The target is fructose-6-phosphate aldolase from Bacteroidia, or possibly one domain of it: MYLLKVKGTSNLPDFVQLRDENMKLLAYFTPGNAEKSLVTYGFKRSKRKKLMKEIPSLDYGILTKIQTR

The starting binder is a helical miniprotein of 93 residues: SARKLTEKELEALASRPAFKQIAAHARKKLAKFKDEPKEERLEAARQLKEEFKQNWEDSMAKVAGNPLLLIFQEEELQVVMFIMDKIIKEIEQ

The site on the target combines strand residues (Tyr2, Leu4, Val6, Phe15, Gln17, Arg19, Leu26 and Tyr28) with loop residues (Asn11, Leu12, Glu21 to Leu25, and Gly61 to Leu63). The binder's second helix lies along the target's Gly61 to Leu63 and reaches Met23. Its third helix covers the target's loop from Asn22 to Leu25, and its fourth crosses the strands near Phe15, Gln17 and Arg19.

All structures and outcomes here are computed, and none has been tested by experiment. Each design mutates the template, meaning the best binder so far, and is compared with it.

The first design has tryptophan in place of Leu68, and predicted binding is weaker. Leucine, on the fourth helix, rests against the target's Asn11 and Leu12. The larger indole keeps Leu12 but trades Asn11 for Phe15, while the binder's neighboring Leu69 loses touch with Leu12. This reshuffling offers no clear reason for the decline.

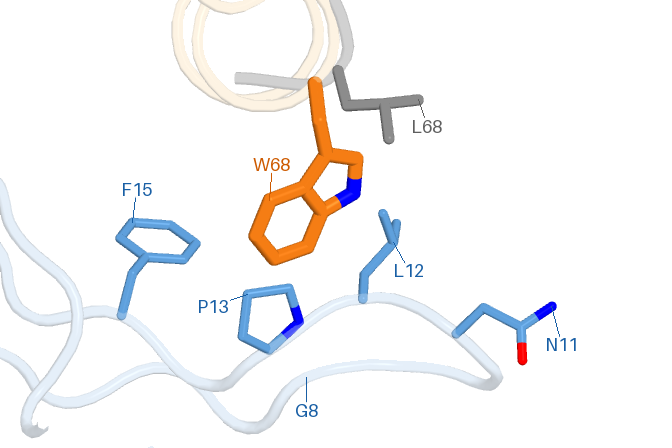
Tryptophan (orange) in place of Leu68 (gray), with target residues in blue, including Asn11, Leu12 and Phe15. Dashes in these pictures mark polar contacts in a single prediction; the text goes by what most predictions agree on, which may be fewer bonds.

Phenylalanine in place of Gln73 is predicted to be helpful. The glutamine, also on the fourth helix, makes a hydrogen bond to the target's Arg19. The ring gives this up to lie against the target's Gln17 and Leu25, and the binder's Lys62 gains a backbone hydrogen bond to the target's Tyr28. Covering this partly nonpolar patch is probably worth more than the lost polar contact. This design becomes the template.

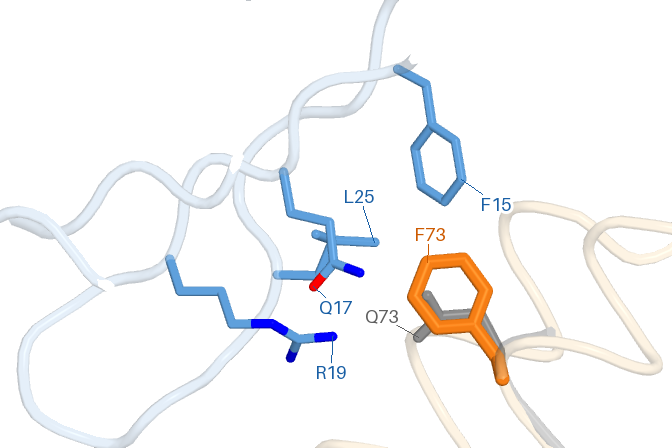
Phenylalanine in place of Gln73, near the target's Phe15, Gln17, Arg19 and Leu25.

With serine in place of Ala18 and alanine in place of Leu69, predicted binding weakens. Serine, on the second helix, preserves alanine's contact with the target's Leu4 and its backbone hydrogen bond to Gly61. Leucine at 69 reaches the target's Leu12, Phe15 and Tyr28, whereas alanine reaches only Tyr28. The bond from the binder's Lys62 to Tyr28 also disappears. Lost hydrophobic bulk is a plausible cause, but the two mutations are not separated.

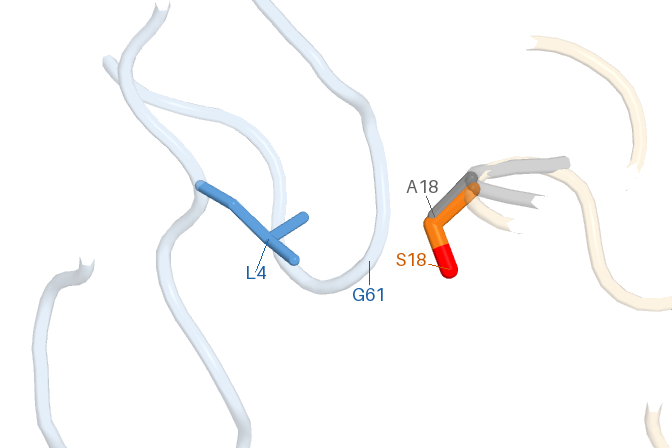
Serine in place of Ala18, beside the target's Leu4 and Gly61.

Aspartate in place of Glu51 is predicted to be harmless, though no improvement. Glutamate on the third helix only grazes the target's Asn22, and the shorter acid has no consistent partner. There seems to be little to lose here, and the template stays.

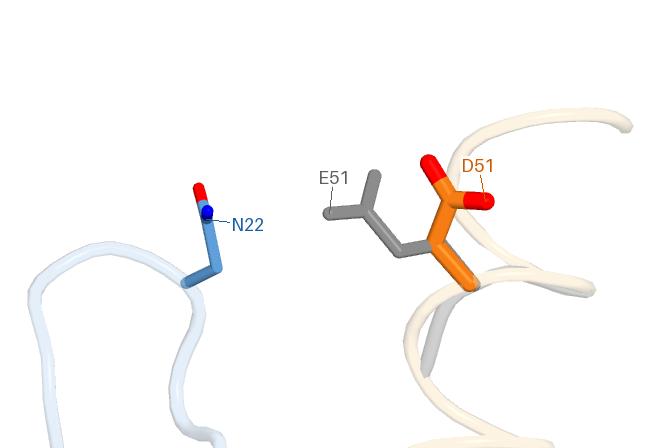
Aspartate in place of Glu51, near the target's Asn22.

Tyrosine in place of Phe73 gives weaker predicted binding. The ring still meets the target's Gln17 and Leu25, and it adds a hydrogen bond to Gln17. A hydroxyl must shed water to enter an interface, and the new bond may not repay that cost.

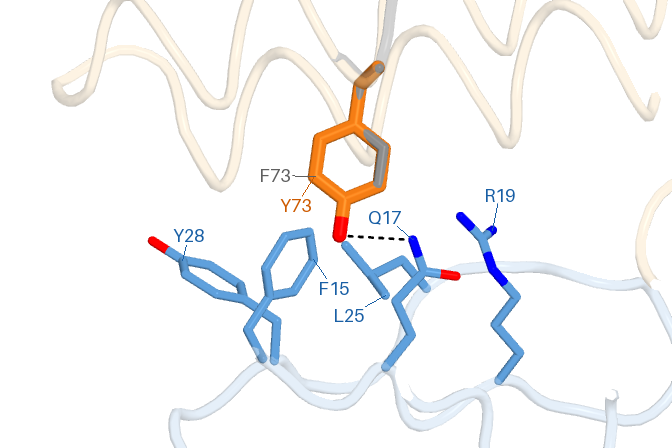
Tyrosine in place of Phe73, among the target's Phe15, Gln17, Arg19, Leu25 and Tyr28.

The next design combines tryptophan in place of Ile22 with glutamate in place of Leu68, a pairing predicted to be very harmful. Isoleucine on the second helix touches the target's Leu63, but tryptophan meets Met23 instead. Glutamate keeps leucine's contact with the target's Asn11 and adds Leu12. Elsewhere, hydrogen bonds vanish from the binder's Lys62 and Glu76 to the target's Tyr28 and Gln17, respectively. Such scattered losses suggest that the binder sits differently, though either mutation could be responsible.

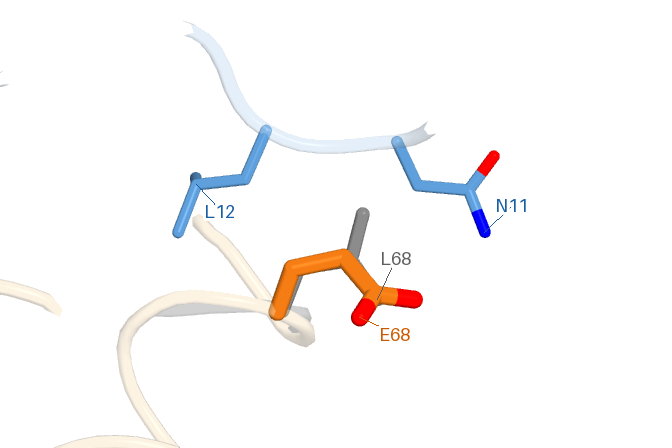
Glutamate in place of Leu68, beside the target's Asn11 and Leu12.

Serine in place of Ala18, now with glutamine in place of Glu51, leaves predicted binding about the same. Serine again holds the target's Leu4 and Gly61, and glutamine lets go of the marginal contact with Asn22. The template stays. That serine is tolerated here points toward alanine at 69 as the likelier problem in the earlier pair.

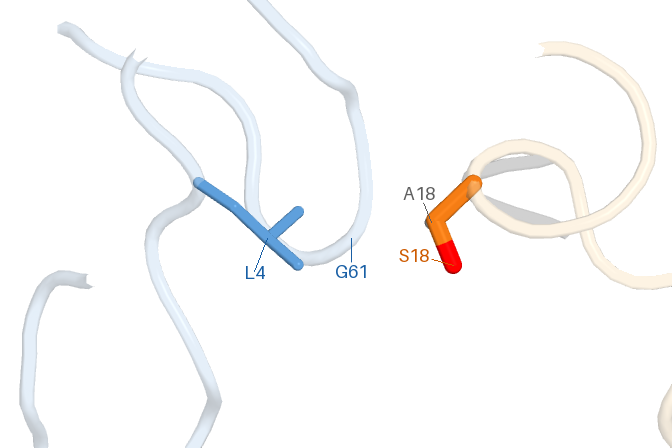
Serine in place of Ala18, with the target's Leu4 and Gly61.

Predicted binding is stronger with alanine in place of Ser59. Both side chains sit on the third helix against the target's Leu25, so the contacts alone do not account for the gain. Alanine favors helices and spares the burial of a hydroxyl beside a leucine, and either effect may contribute. The mutation joins Phe73 in the template.

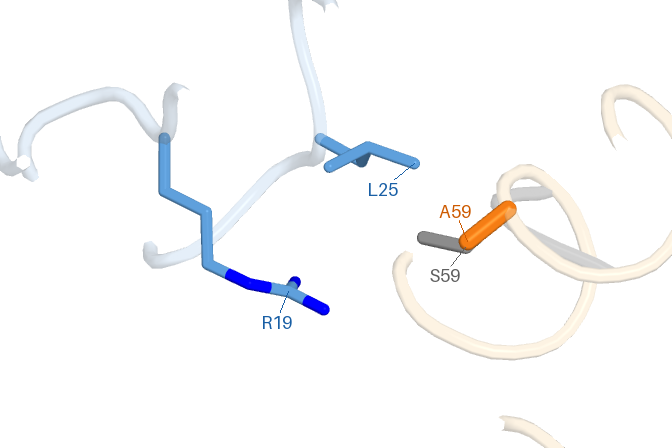
Alanine in place of Ser59, near the target's Arg19 and Leu25.

Leucine in place of Phe52 is predicted to make little difference. The ring on the third helix leans on the target's Met23, while leucine merely brushes Met23 and Asn22. The binder's His25 also loses its hydrogen bond to the backbone of the target's Glu21. Neither contact appears essential, but the mutation is not kept.

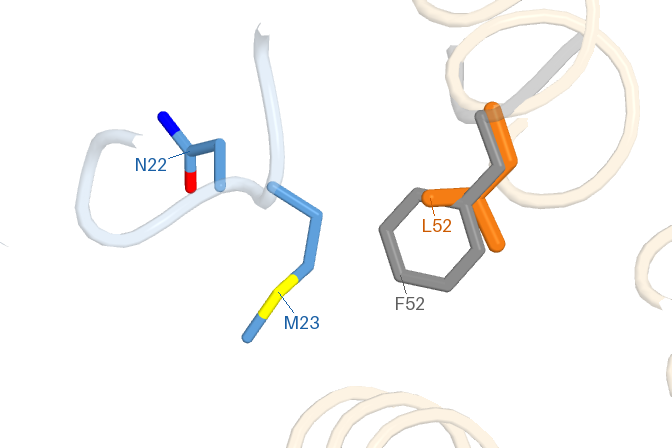
Leucine in place of Phe52, beside the target's Asn22 and Met23.

Tyrosine in place of Phe72 is predicted to be harmless and is not adopted. From the fourth helix, either ring covers the target's Val6 and Phe15. This position seems to have room for a hydroxyl, unlike its neighbor at 73.

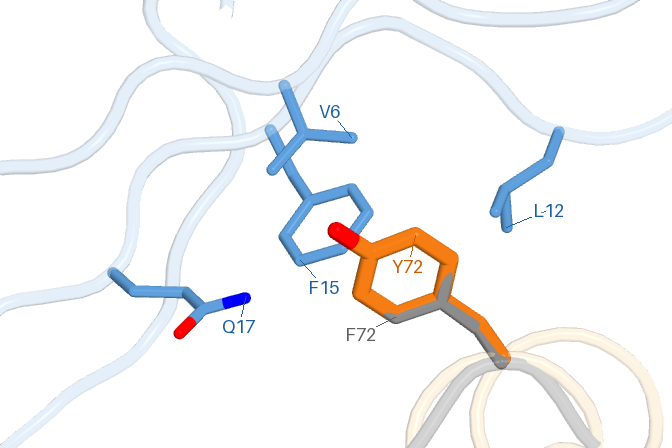
Tyrosine in place of Phe72, among the target's Val6, Leu12, Phe15 and Gln17.

A design with asparagine in place of Pro17 has weaker predicted binding. Proline on the second helix only skims the target's Gly61 and Ile62, whereas asparagine settles against Ile62. The binder's Asn55 gains the target's Met23, and its Lys62 loses the target's Leu25. A polar amide may be a poor partner for isoleucine, although these shifts leave the cause uncertain.

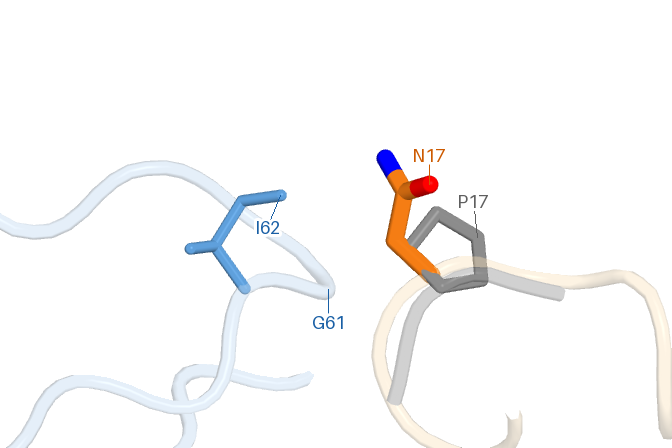
Asparagine in place of Pro17, near the target's Gly61 and Ile62.

Glutamine in place of Glu76 is predicted to be severely harmful. Glutamate on the fourth helix forms a salt bridge with the target's Arg19 and a hydrogen bond with Gln17. With glutamine, the binder can no longer be placed reliably on the target, so its contacts are unknown. The two side chains are nearly the same size, which suggests that the negative charge is what matters.

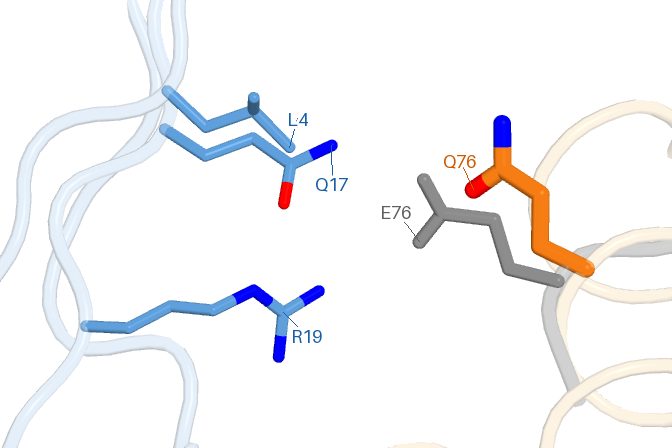
Glutamine in place of Glu76, overlaid on the template's pose, with the target's Leu4, Gln17 and Arg19.

Leucine in place of His25, together with aspartate in place of Leu68, strengthens predicted binding. Histidine on the second helix touches the target's Met23 and bonds to the backbone of Glu21. Leucine gives up that bond but spans the target's Met23 and Tyr2, both good partners for a nonpolar side chain. Aspartate keeps the contact with the target's Asn11 and adds Leu12. The binder's Lys29 also closes against the target's Asn22, while its Lys62 leaves the target's Leu25. The credit belongs to the pair, and both mutations enter the template.

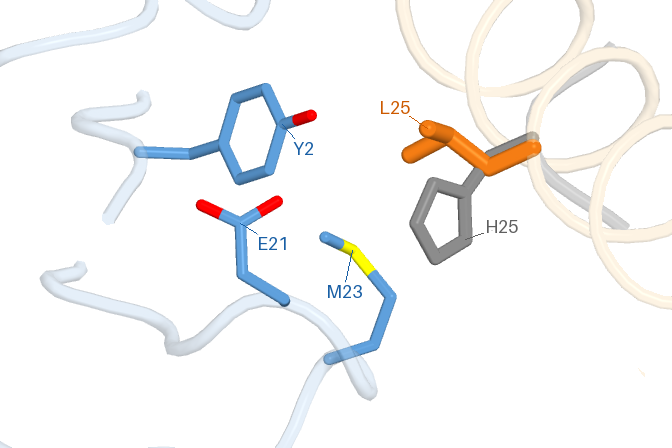
Leucine in place of His25, near the target's Tyr2, Glu21 and Met23.

With asparagine in place of Phe73, predicted binding is much weaker. The ring's contacts with the target's Gln17 and Leu25 give way to a faint touch on Arg19. A short polar side chain probably leaves this patch uncovered, consistent with the earlier gain from phenylalanine.

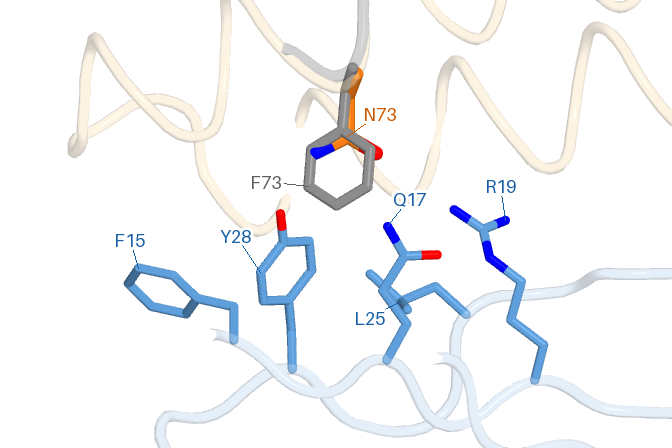
Asparagine in place of Phe73, among the target's Phe15, Gln17, Arg19, Leu25 and Tyr28.

Valine in place of Leu69 leaves predicted binding essentially unchanged. Like alanine before it, valine retains the target's Tyr28 and loses Leu12 and Phe15. Here, however, the binder's Phe73 picks up Phe15 and its Ile22 meets the target's Leu63, which may compensate. The template keeps leucine.

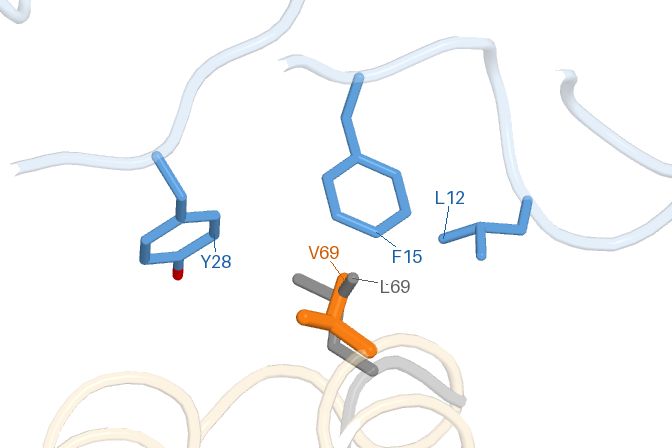
Valine in place of Leu69, near the target's Leu12, Phe15 and Tyr28.

Tryptophan in place of Asp68 is predicted to be harmless but brings no gain, so aspartate stays. Both touch the target's Asn11 and Leu12, and the charge is evidently dispensable. Since tryptophan lowered predicted binding in the starting binder, its effect seems to depend on the rest of the design.

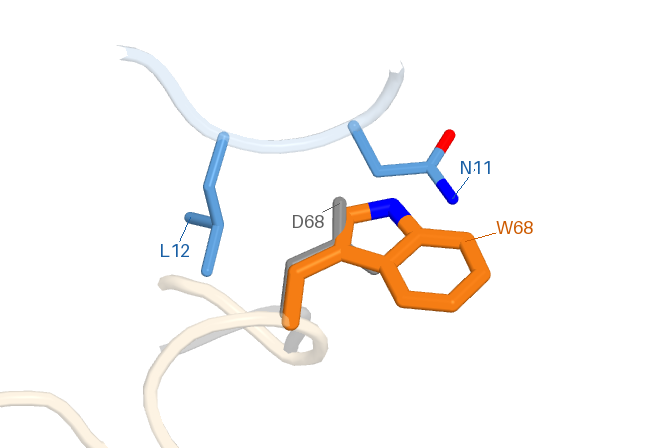
Tryptophan in place of Asp68, beside the target's Asn11 and Leu12.

Methionine in place of Gln21 is predicted to be harmful. Glutamine on the second helix both lies against the target's Leu63 and makes a hydrogen bond to its backbone. Methionine keeps only the packing, and the binder's Pro17 moves against the target's Ile62. The missing hydrogen bond is the likely cost.

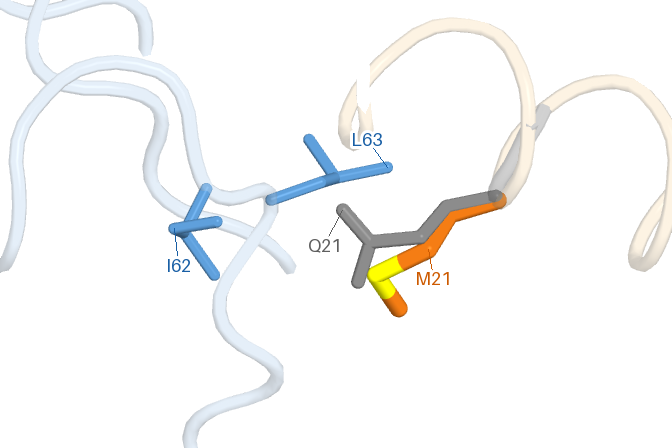
Methionine in place of Gln21, near the target's Ile62 and Leu63.

Leucine in place of Pro17 and tyrosine in place of Phe52 together have no clear effect on predicted binding. Leucine firms up proline's light contact with the target's Ile62, and tyrosine adds the target's Asn22 to Met23. The binder's Leu25, however, loses Met23. Gains and losses may cancel, and the template stays.

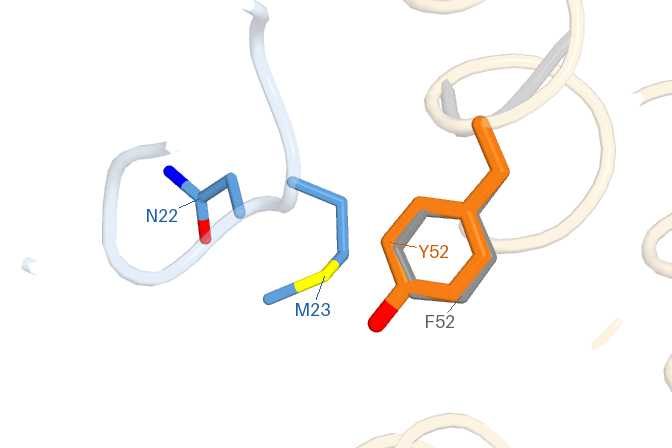
Tyrosine in place of Phe52, beside the target's Asn22 and Met23.

Lysine in place of Leu69 weakens predicted binding. It still reaches the target's Leu12 and Tyr28 but misses Phe15, and the binder's Lys29 no longer rests against the target's Asn22. Valine also missed Phe15 without penalty, so a charge amid hydrophobic residues is the more plausible explanation.

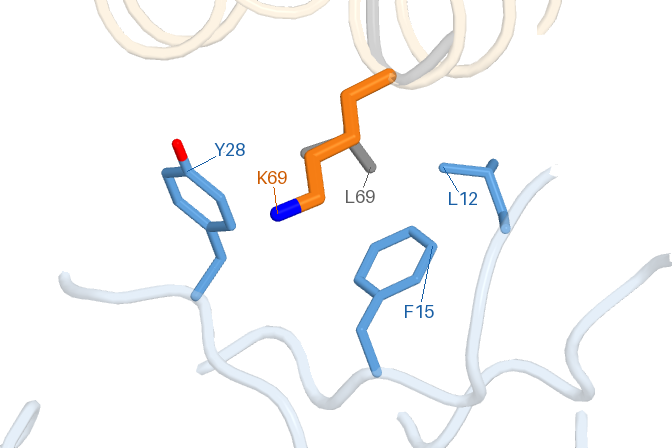
Lysine in place of Leu69, among the target's Leu12, Phe15 and Tyr28.

The best design overall carries Leu25, Ala59, Asp68 and Phe73. Its interface is modelled with confidence, and its predicted binding is much stronger than that of the starting binder.

Its sequence is: SARKLTEKELEALASRPAFKQIAALARKKLAKFKDEPKEERLEAARQLKEEFKQNWEDAMAKVAGNPDLLIFFEEELQVVMFIMDKIIKEIEQ

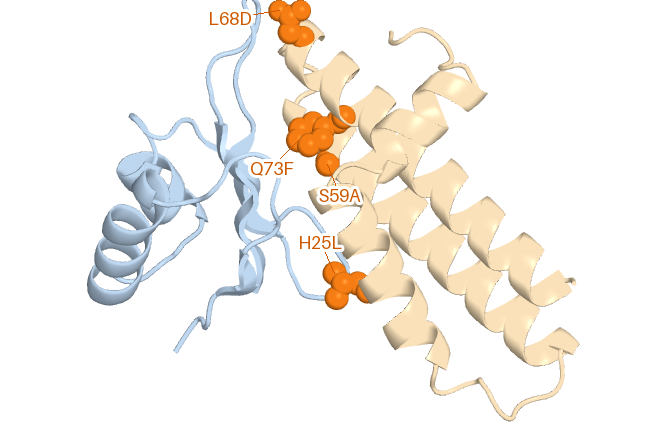
The final complex, with the target in pale blue, the binder in pale orange and the side chains that differ from the start as orange spheres.

Against this target, the predictions favor a charged anchor set among nonpolar contacts. The binder's Glu76 supplies the anchor, facing the target's Arg19 and Gln17, and its Gln21 adds a useful hydrogen bond to the backbone of the target's Leu63. Binder position 73 does best with phenylalanine over the target's Gln17 and Leu25, and position 59 prefers alanine to serine beside that same leucine. Position 69 suits leucine or valine near the target's Tyr28, and position 72 accepts either phenylalanine or tyrosine over Val6 and Phe15. Leucine at binder position 25, against the target's Tyr2 and Met23, is favored in combination with aspartate at 68. Positions 51 and 52 tolerate the changes tried, as position 18 appears to tolerate serine.

The predictions argue against removing the charge at binder position 76, placing a polar side chain or even a ring hydroxyl at 73, or giving up the hydrogen bond at 21. They also disfavor lysine and probably alanine at 69, asparagine at 17, and the pairing of tryptophan at 22 with glutamate at 68.